Editing a minibinder against 4-carboxymuconolactone decarboxylase

The target is 4-carboxymuconolactone decarboxylase from Paenibacillaceae.

Target sequence: METNRYNKGLEVLQQMVSEETLDATVKKMEKFSPDMAKLIVEFPYGSLYSRPGLDLKQRSLLTIGAMIASGAAAQLDFHIKGALNVGLTPNEIVEAVMHCVSYAGFPKTLDAMFVVMNVFDEQGITYEEA

Starting minibinder: MSEDNVNLRSLSEEERRAVLERIFKEYAGKYAKLLMRLIEDASIDELVQVLEWFRARGVPIREFKA

Modelled complex:
């Protein structure tokens, strides 16, 4: 029986990724650590993303910024795709990455920008500057 | 199309931008203009970091010659 926090976390994640991607990711984590899989769904998504006061687009921008600054580029692919799914535009995502250069420096920002370019190419997104 | 031994510090500002734009066109293609915008106000030390980012990924960067 999943907790109320777990179910809230799944509801958020279902807005950010496809059901196939969600099932594959959660099942993969559960196979190696059921407790970690539960914590990842419950806490970032069930406890934090679900809070009022900021919407999913605002929270996605904040997550991207935090991951760029911390050097967590491996997770950016997931969050760039999630940002698109919750309604952020390609321009908004590019501007968010641009914004991080003065705080994260050029190397981390280049890591992030190439993830963005790869996601845009994979999804057939044509980026044009505003 | 890159320079293996480019020393950005010995180049003019115009030459630095030309070197980086060539690298960006080769490795980012249609996104080269976006990357030029990213570095628009970068210091020489920051441009060196950008160049080294490409070198770390195996991009051959050779001295620019006529």
């Amino acid at each position: 029986m999943e907790t109320n926090r777990y179910n809230k976390g799944l509801e958020v994640l279902q807005q950010m990724v496809s059901e196939e991607t969600l099932d594959a990711t959660v099942k993969k984590m559960e196979k190696f650590s059921p407790d970690m899989a539960k914590l990842i769904v419950e806490f970032p998504y069930g406890s934090l993303y679900s809070r009022p006061g900021l919407d999913l687009k605002q929270r996605s921008l904040l997550t991207i910024g935090a991951m760029i600054a911390s050097g967590a580029a491996a997770q950016l692919d997931f969050h760039i795709k999630g940002a698109l799914n919750v309604g952020l535009t390609p321009n908004e995502i590019v501007e968010a990455v641009m914004h991080c250069v003065s705080y994260a420096g050029f190397p981390k920002t280049l890591d992030a920008m190439f993830v963005v370019m790869n996601v845009f190419d994979e999804q057939g997104i044509t980026y044009e500057e505003a | 199309m890159s320079e293996d031994n480019v020393n950005l510090r010995s180049l003019s500002e115009e030459e630095r931008r030309a070197v980086l734009e060539r690298i960006f066109k080769e490795y980012a293609g249609k996104y080269a203009k976006l990357l030029m915008r990213l570095i628009e106000d970068a210091s020489i030390d920051e441009l060196v970091q950008v160049l080294e980012w490409f070198r770390a990924r195996g991009v051959p960067i050779r001295e620019f010659k006529a």

All structures and binding outcomes here are computed predictions rather than measurements.

Step 1 makes p.Tyr27Lys and p.Trp53Tyr, and the variant is predicted to bind more tightly than the starting design. In the binder's first helix, Tyr27 only grazes target Phe114, whereas Lys27 rests against it. In the third helix, Tyr53 keeps tryptophan's contacts with target Pro107 and Leu110 and its hydrogen bond to Asp111, but gives up Phe114 and a hydrogen bond to the Pro107 backbone. Binder Ala28 and Leu35 also trade target Phe114 for Met117 and Met113, respectively. The smaller ring may let the helices settle differently, though neither edit can take the credit alone. Both are carried forward as the current lead.

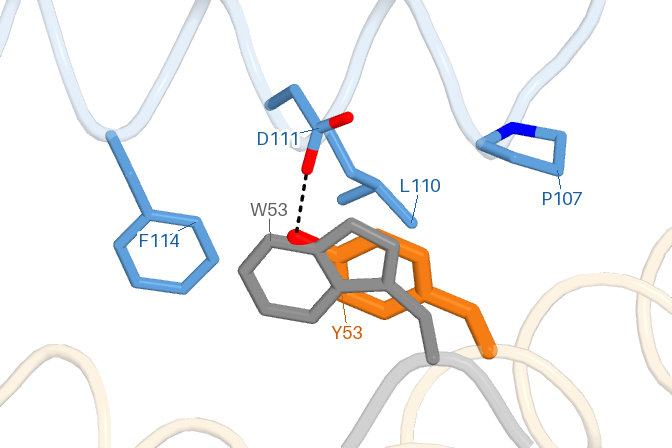
The p.Trp53Tyr edit beside target Pro107, Leu110, Asp111 and Phe114, with the old side chain gray, the new one orange and target residues blue. The close-ups each come from a single predicted structure, whose polar contacts are dashed; the text goes by what most predictions agree on, which may be fewer bonds.

Step 2 tries p.Glu15Gln, and the modelled binding is about the same. The edit removes a negative charge from the binder's first helix, but neither side chain keeps up any contact with the target. The current lead retains Glu15.

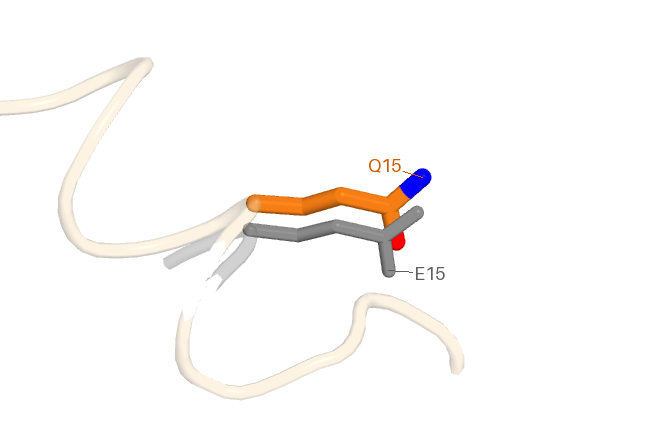
The p.Glu15Gln edit, with no target residue close enough to draw.

For predicted binding, step 3's combination of p.Leu34Glu, p.Leu38Phe and p.Gln49Trp is highly detrimental. In the current lead's second helix, Leu34 nestles among target Val94, Met98, Met113 and Tyr127, while binder Leu38 meets target Met98, Phe106 and Leu110. Gln49, in the third helix, touches target Pro107 and hydrogen-bonds to the Phe106 backbone. The variant cannot be placed reliably, so its contacts are unknown. Burying a charge and crowding the interface with larger rings are both plausible causes. None of the edits is kept.

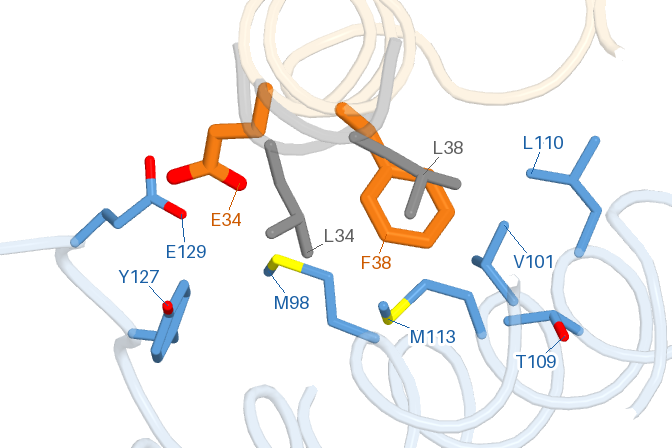
The p.Leu38Phe and p.Leu34Glu edits with target residues including Met98, Leu110, Met113 and Tyr127.

Placed in the current lead at step 4, p.Glu46Gln shifts predicted binding favorably. This third-helix position lies against target Phe106 both before and after, so the contacts alone do not explain the gain. Glutamine is nearly the same size as glutamate but uncharged, which may make it less costly to shield from water beside a nonpolar ring. Gln46 joins the current lead.

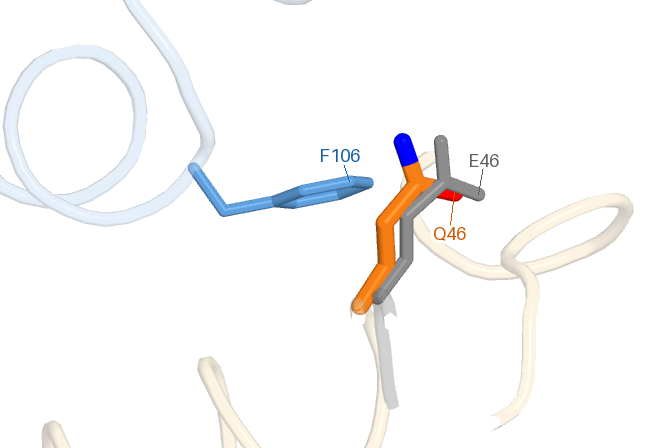
The p.Glu46Gln edit beside target Phe106.

The p.Ser43Thr variant of step 5 is expected to bind about as tightly as the current lead. Threonine adds a methyl group in the loop before the binder's third helix, where neither residue steadily engages the target. Ser43 stays.

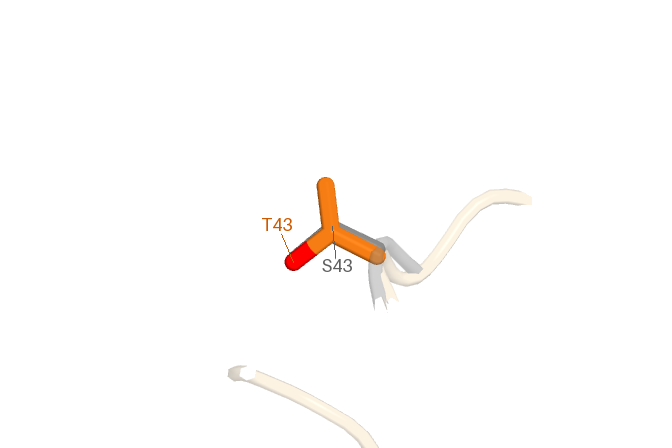
The p.Ser43Thr edit, with no target residue within drawing distance.

Step 6 brings together p.Lys27Glu, p.Leu34Val and p.Gln49Arg, and the prediction is much worse binding. Beforehand, binder Lys27 only brushes target Phe114 in this lead's model, binder Leu34 occupies its hydrophobic patch, and binder Gln49 leans on target Pro107. Afterward there is no dependable bound arrangement to inspect. Valine is shorter than leucine and less suited to a helix, so it may fill the patch poorly, but the charge changes at 27 and 49 could also matter. All are dropped.

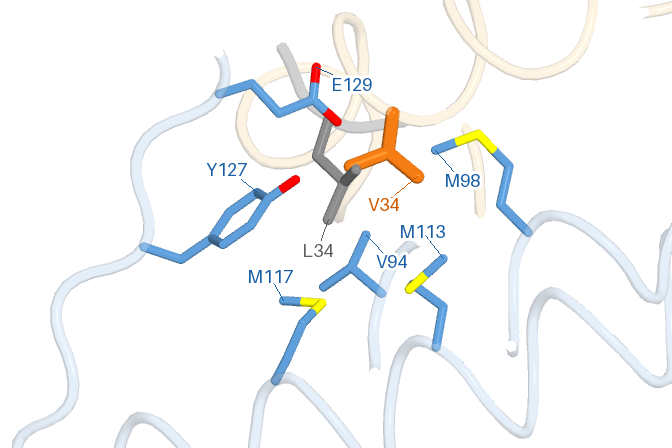
The p.Leu34Val edit with target residues including Val94, Met98, Met113 and Tyr127.

As far as computed binding goes, p.Asn7Asp with p.Val19Ala in step 7 is neutral. Binder position 7 sits in a loop and position 19 in the first helix. Neither has a lasting target contact before or after, and the current lead is unchanged.

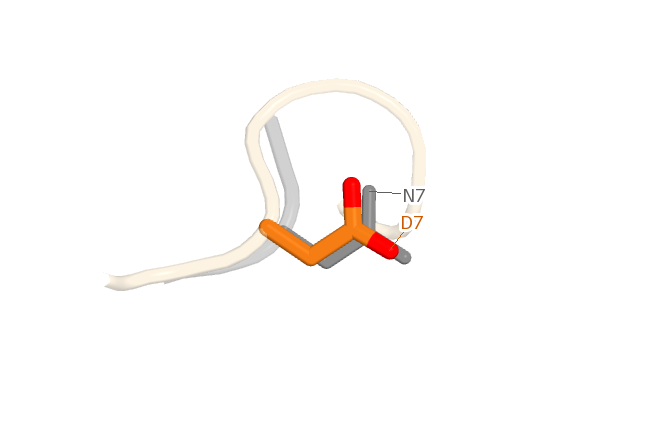
The p.Asn7Asp edit, with no target residue near enough to show.

In step 8, adding p.Leu35Glu, p.Gln46Ile and p.Gln49Phe to the current lead sharply weakens predicted binding. Leu35, in the binder's second helix, normally sits against target Met113 and Met117, while the binder's glutamines meet target Phe106 and Pro107. A carboxylate is probably a poor partner for those methionines. With the variant's placement uncertain and the third helix also altered, however, the blame cannot be assigned. The edits are discarded.

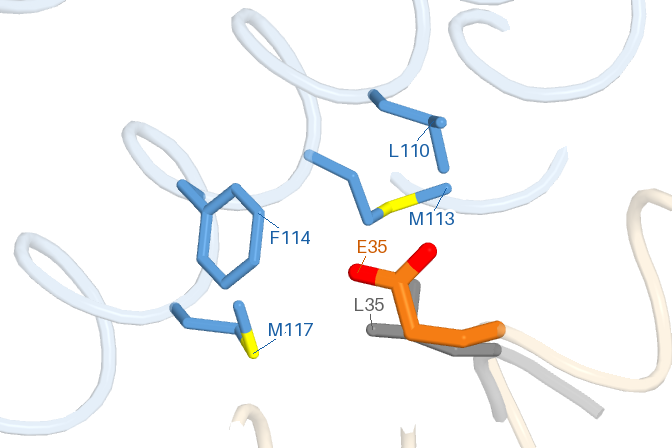
The p.Leu35Glu edit with target Leu110, Met113, Phe114 and Met117.

Step 9 repeats p.Glu15Gln, now alongside Gln46, and the variant is predicted to bind about as tightly as the current lead. Once again, neither side chain at this first-helix position holds on to the target, and Glu15 remains.

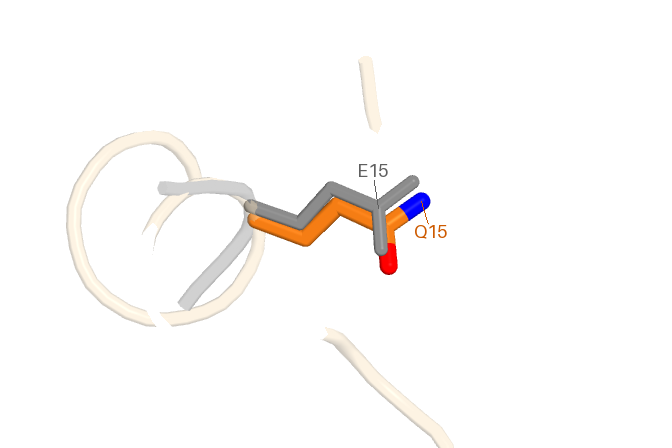
The p.Glu15Gln edit, with the target too distant to draw.

With p.Val50Thr in step 10, the design is modelled to bind worse. Val50, in the binder's third helix, presses against target Phe106 and Leu110, while Thr50 only skims them. The side chains have nearly the same shape, but threonine swaps a methyl for a hydroxyl, and these target side chains offer it no good hydrogen-bond partner. That suggests the spot needs a nonpolar surface as well as a matching shape. Val50 stays.

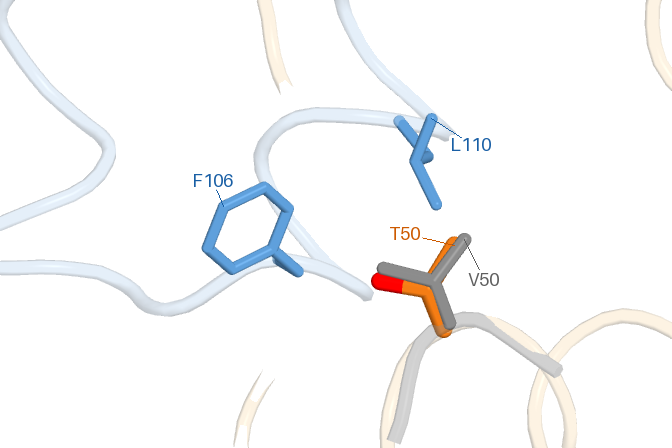
The p.Val50Thr edit beside target Phe106 and Leu110.

Step 11 pairs p.Lys30Arg with p.Tyr31Glu, and the effect on predicted binding is strongly detrimental. Binder Lys30, in the loop before the second helix, forms a salt bridge with target Asp121, whereas Arg30 makes only glancing contact with target Asp121 and Ile125. Next door in the helix, Tyr31 touches target Met117 and hydrogen-bonds to Asp121, but Glu31 keeps only Met117. Binder Arg37 also loses touch with target Met98. Losing the hold on Asp121, and putting a negative charge near it, likely explains the drop, though the edits' shares cannot be separated. Neither is kept.

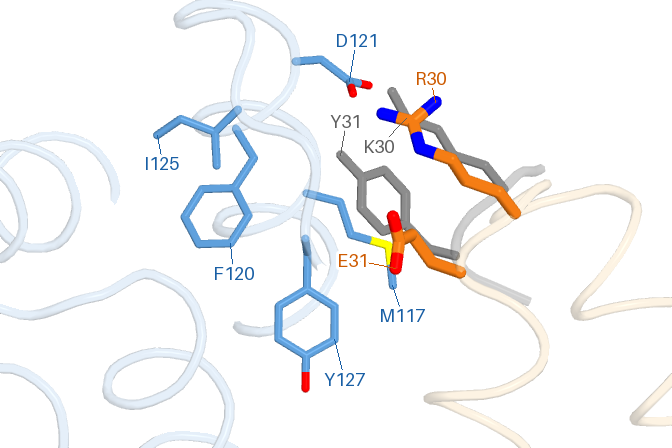
The p.Tyr31Glu and p.Lys30Arg edits with target Met117, Phe120, Asp121, Ile125 and Tyr127.

Introduced together in step 12, p.Tyr31Asn, p.Leu38Phe and p.Tyr53Met shift computed binding very unfavorably. In the current lead, Tyr31 and Tyr53 hydrogen-bond to target Asp121 and Asp111, respectively, and binder Leu38 fits among target Met98, Phe106, Thr109 and Leu110. No trustworthy complex emerges for the variant. Asparagine may be too short, phenylalanine may be too bulky, and methionine lacks tyrosine's hydroxyl. As in step 3, Phe38 arrives with other edits, so its own effect is unknown. The current lead stands.

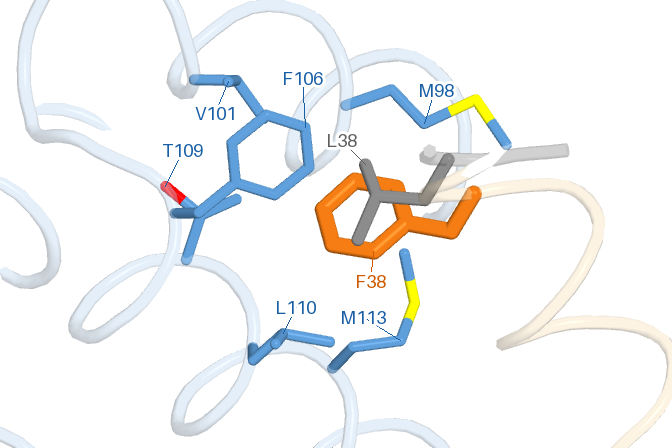
The p.Leu38Phe edit with target residues including Met98, Phe106, Thr109 and Leu110.

The step 13 variant, carrying p.Met1Ser, p.Ile44Pro and p.Ala66Asn, is predicted to bind more tightly than the current lead. Positions 1 and 66 are the binder's ends, and 44 lies at the start of its third helix. None steadily touches the target before or after, so contacts do not explain the result. Proline often suits a helix's first turn and might steady it, but that is conjecture. All three edits enter the current lead.

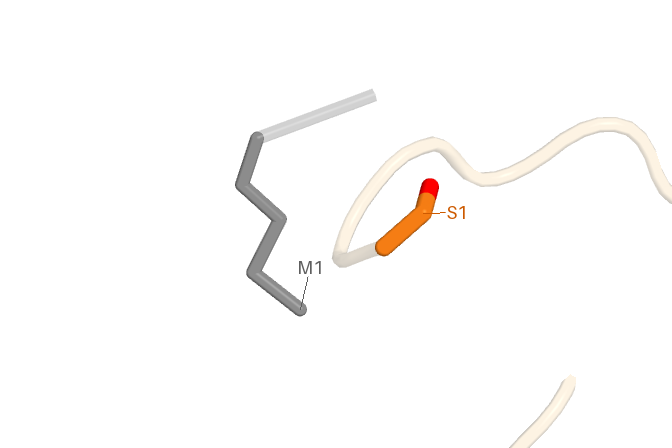
The p.Met1Ser edit, with the old binder laid onto the new pose and no target residue close enough to draw.

Step 14 makes p.Leu34Asp, and the modelled binding is far worse. Binder Leu34 contacts target Val94, Met98, Met113 and Tyr127. Aspartate retains only Tyr127, gaining a hydrogen bond to it, and puts its negative charge close to target Glu129. The new bond apparently cannot repay the lost hydrophobic contact and the repulsion. Unlike steps 3 and 6, this one isolates position 34, and it fits the idea that glutamate and valine also serve this patch poorly. Leu34 stays.

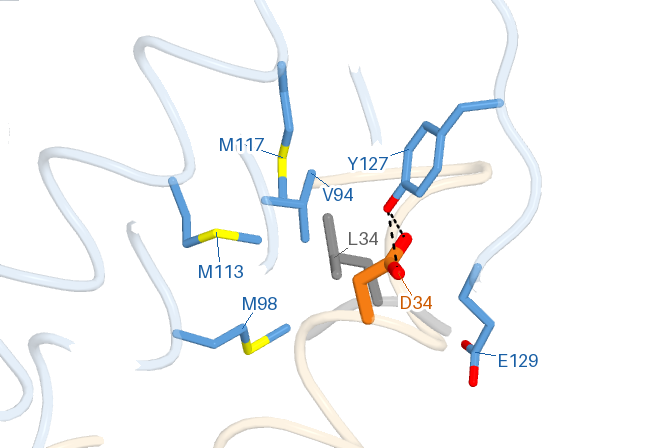
The p.Leu34Asp edit with target residues including Val94, Met98, Met113, Tyr127 and Glu129.

In terms of predicted binding, step 15's p.Tyr31His is neutral. Like tyrosine, binder His31 touches target Met117 and Asp121 and hydrogen-bonds to the latter. It also meets and hydrogen-bonds to target Tyr127, while binder Arg37 loses its contact and salt bridge with target Glu129. The gain and loss may offset each other, and a ring that donates a hydrogen bond seems able to stand in for tyrosine. The current lead keeps Tyr31.

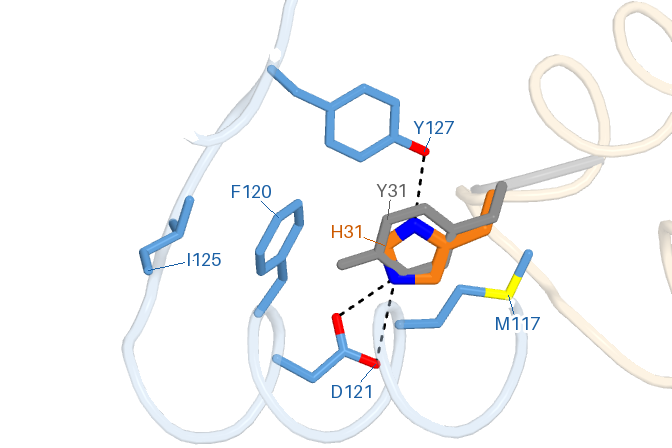
The p.Tyr31His edit with target Met117, Phe120, Asp121, Ile125 and Tyr127.

At step 16, putting p.Ser10Ala and p.Glu63Lys into the current lead leaves expected binding where it was. These positions, in an early loop and the binder's fourth helix, make no persistent target contact in either form, which may be why even a charge reversal is tolerated. Neither edit is carried forward.

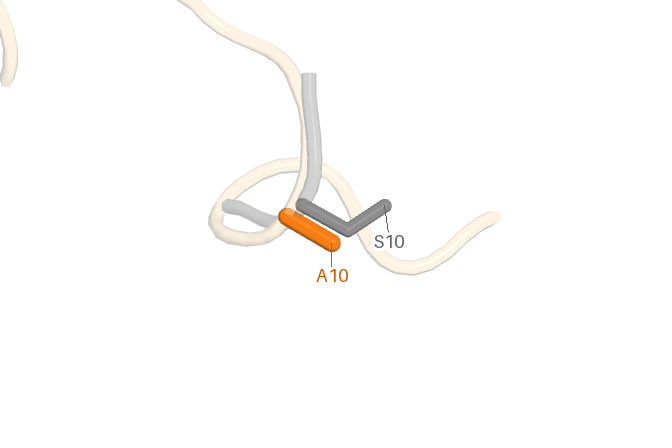
The p.Ser10Ala edit, with no target residue in drawing range.

Step 17 combines p.Tyr31Phe and p.Phe54Tyr, and the variant is predicted to bind far less tightly than the current lead. The first edit removes the binder hydroxyl suited to bonding with target Asp121. The second adds a hydroxyl to a third-helix ring that rests on target Phe114. Either could be costly, but the variant's position on the target is too uncertain to tell. Both are left behind.

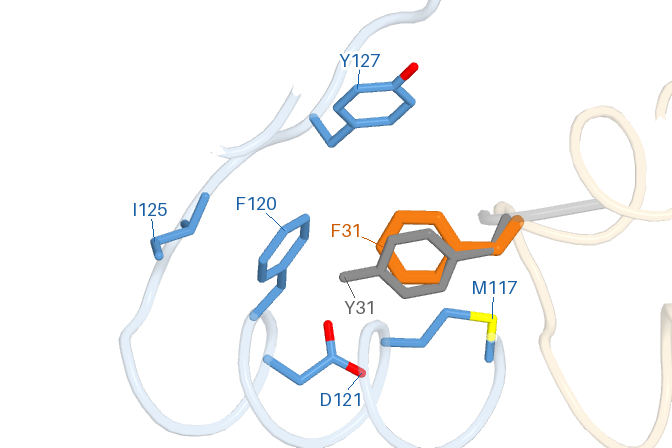
The p.Tyr31Phe edit with target Met117, Phe120, Asp121, Ile125 and Tyr127.

The best design overall comes from step 13 and carries p.Met1Ser, p.Tyr27Lys, p.Ile44Pro, p.Glu46Gln, p.Trp53Tyr and p.Ala66Asn. Its interface is confidently modelled, and it is predicted to bind far better than the start.

Final sequence: SSEDNVNLRSLSEEERRAVLERIFKEKAGKYAKLLMRLIEDASPDQLVQVLEYFRARGVPIREFKN

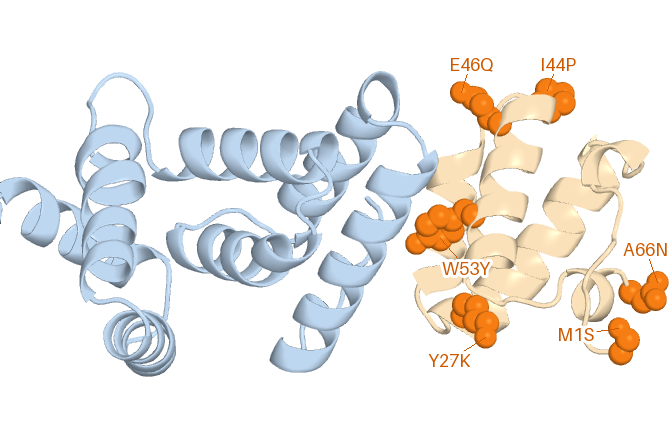
The whole final complex, with the target pale blue, the binder pale orange and side chains that differ from the start as orange spheres.

Against this target, the predictions favor a hydrophobic face on the binder's second and third helices. The clearest evidence supports leucine at 34, against target Val94, Met98, Met113 and Tyr127, and nonpolar valine at 50, against target Phe106 and Leu110. Binder Leu35, Leu38, Ile39 and Phe54 extend that face, though none is tested alone. At binder position 46, neutral glutamine is favored over glutamate.

Around that face, the favored models answer the target's acids with positive charges and hydrogen-bond donors. Binder Lys30 and Tyr31 meet target Asp121, with histidine a comparable option at 31. Binder Arg37 pairs with target Glu95 and Glu129, and binder Tyr53 and Arg57 with target Asp111. The predictions argue against aspartate at 34 or a hydroxyl at 50 and, more tentatively because those edits come in groups, against acids at 31 or 35, extra bulk at 38, or giving up the hydrogen-bonding ring at 31.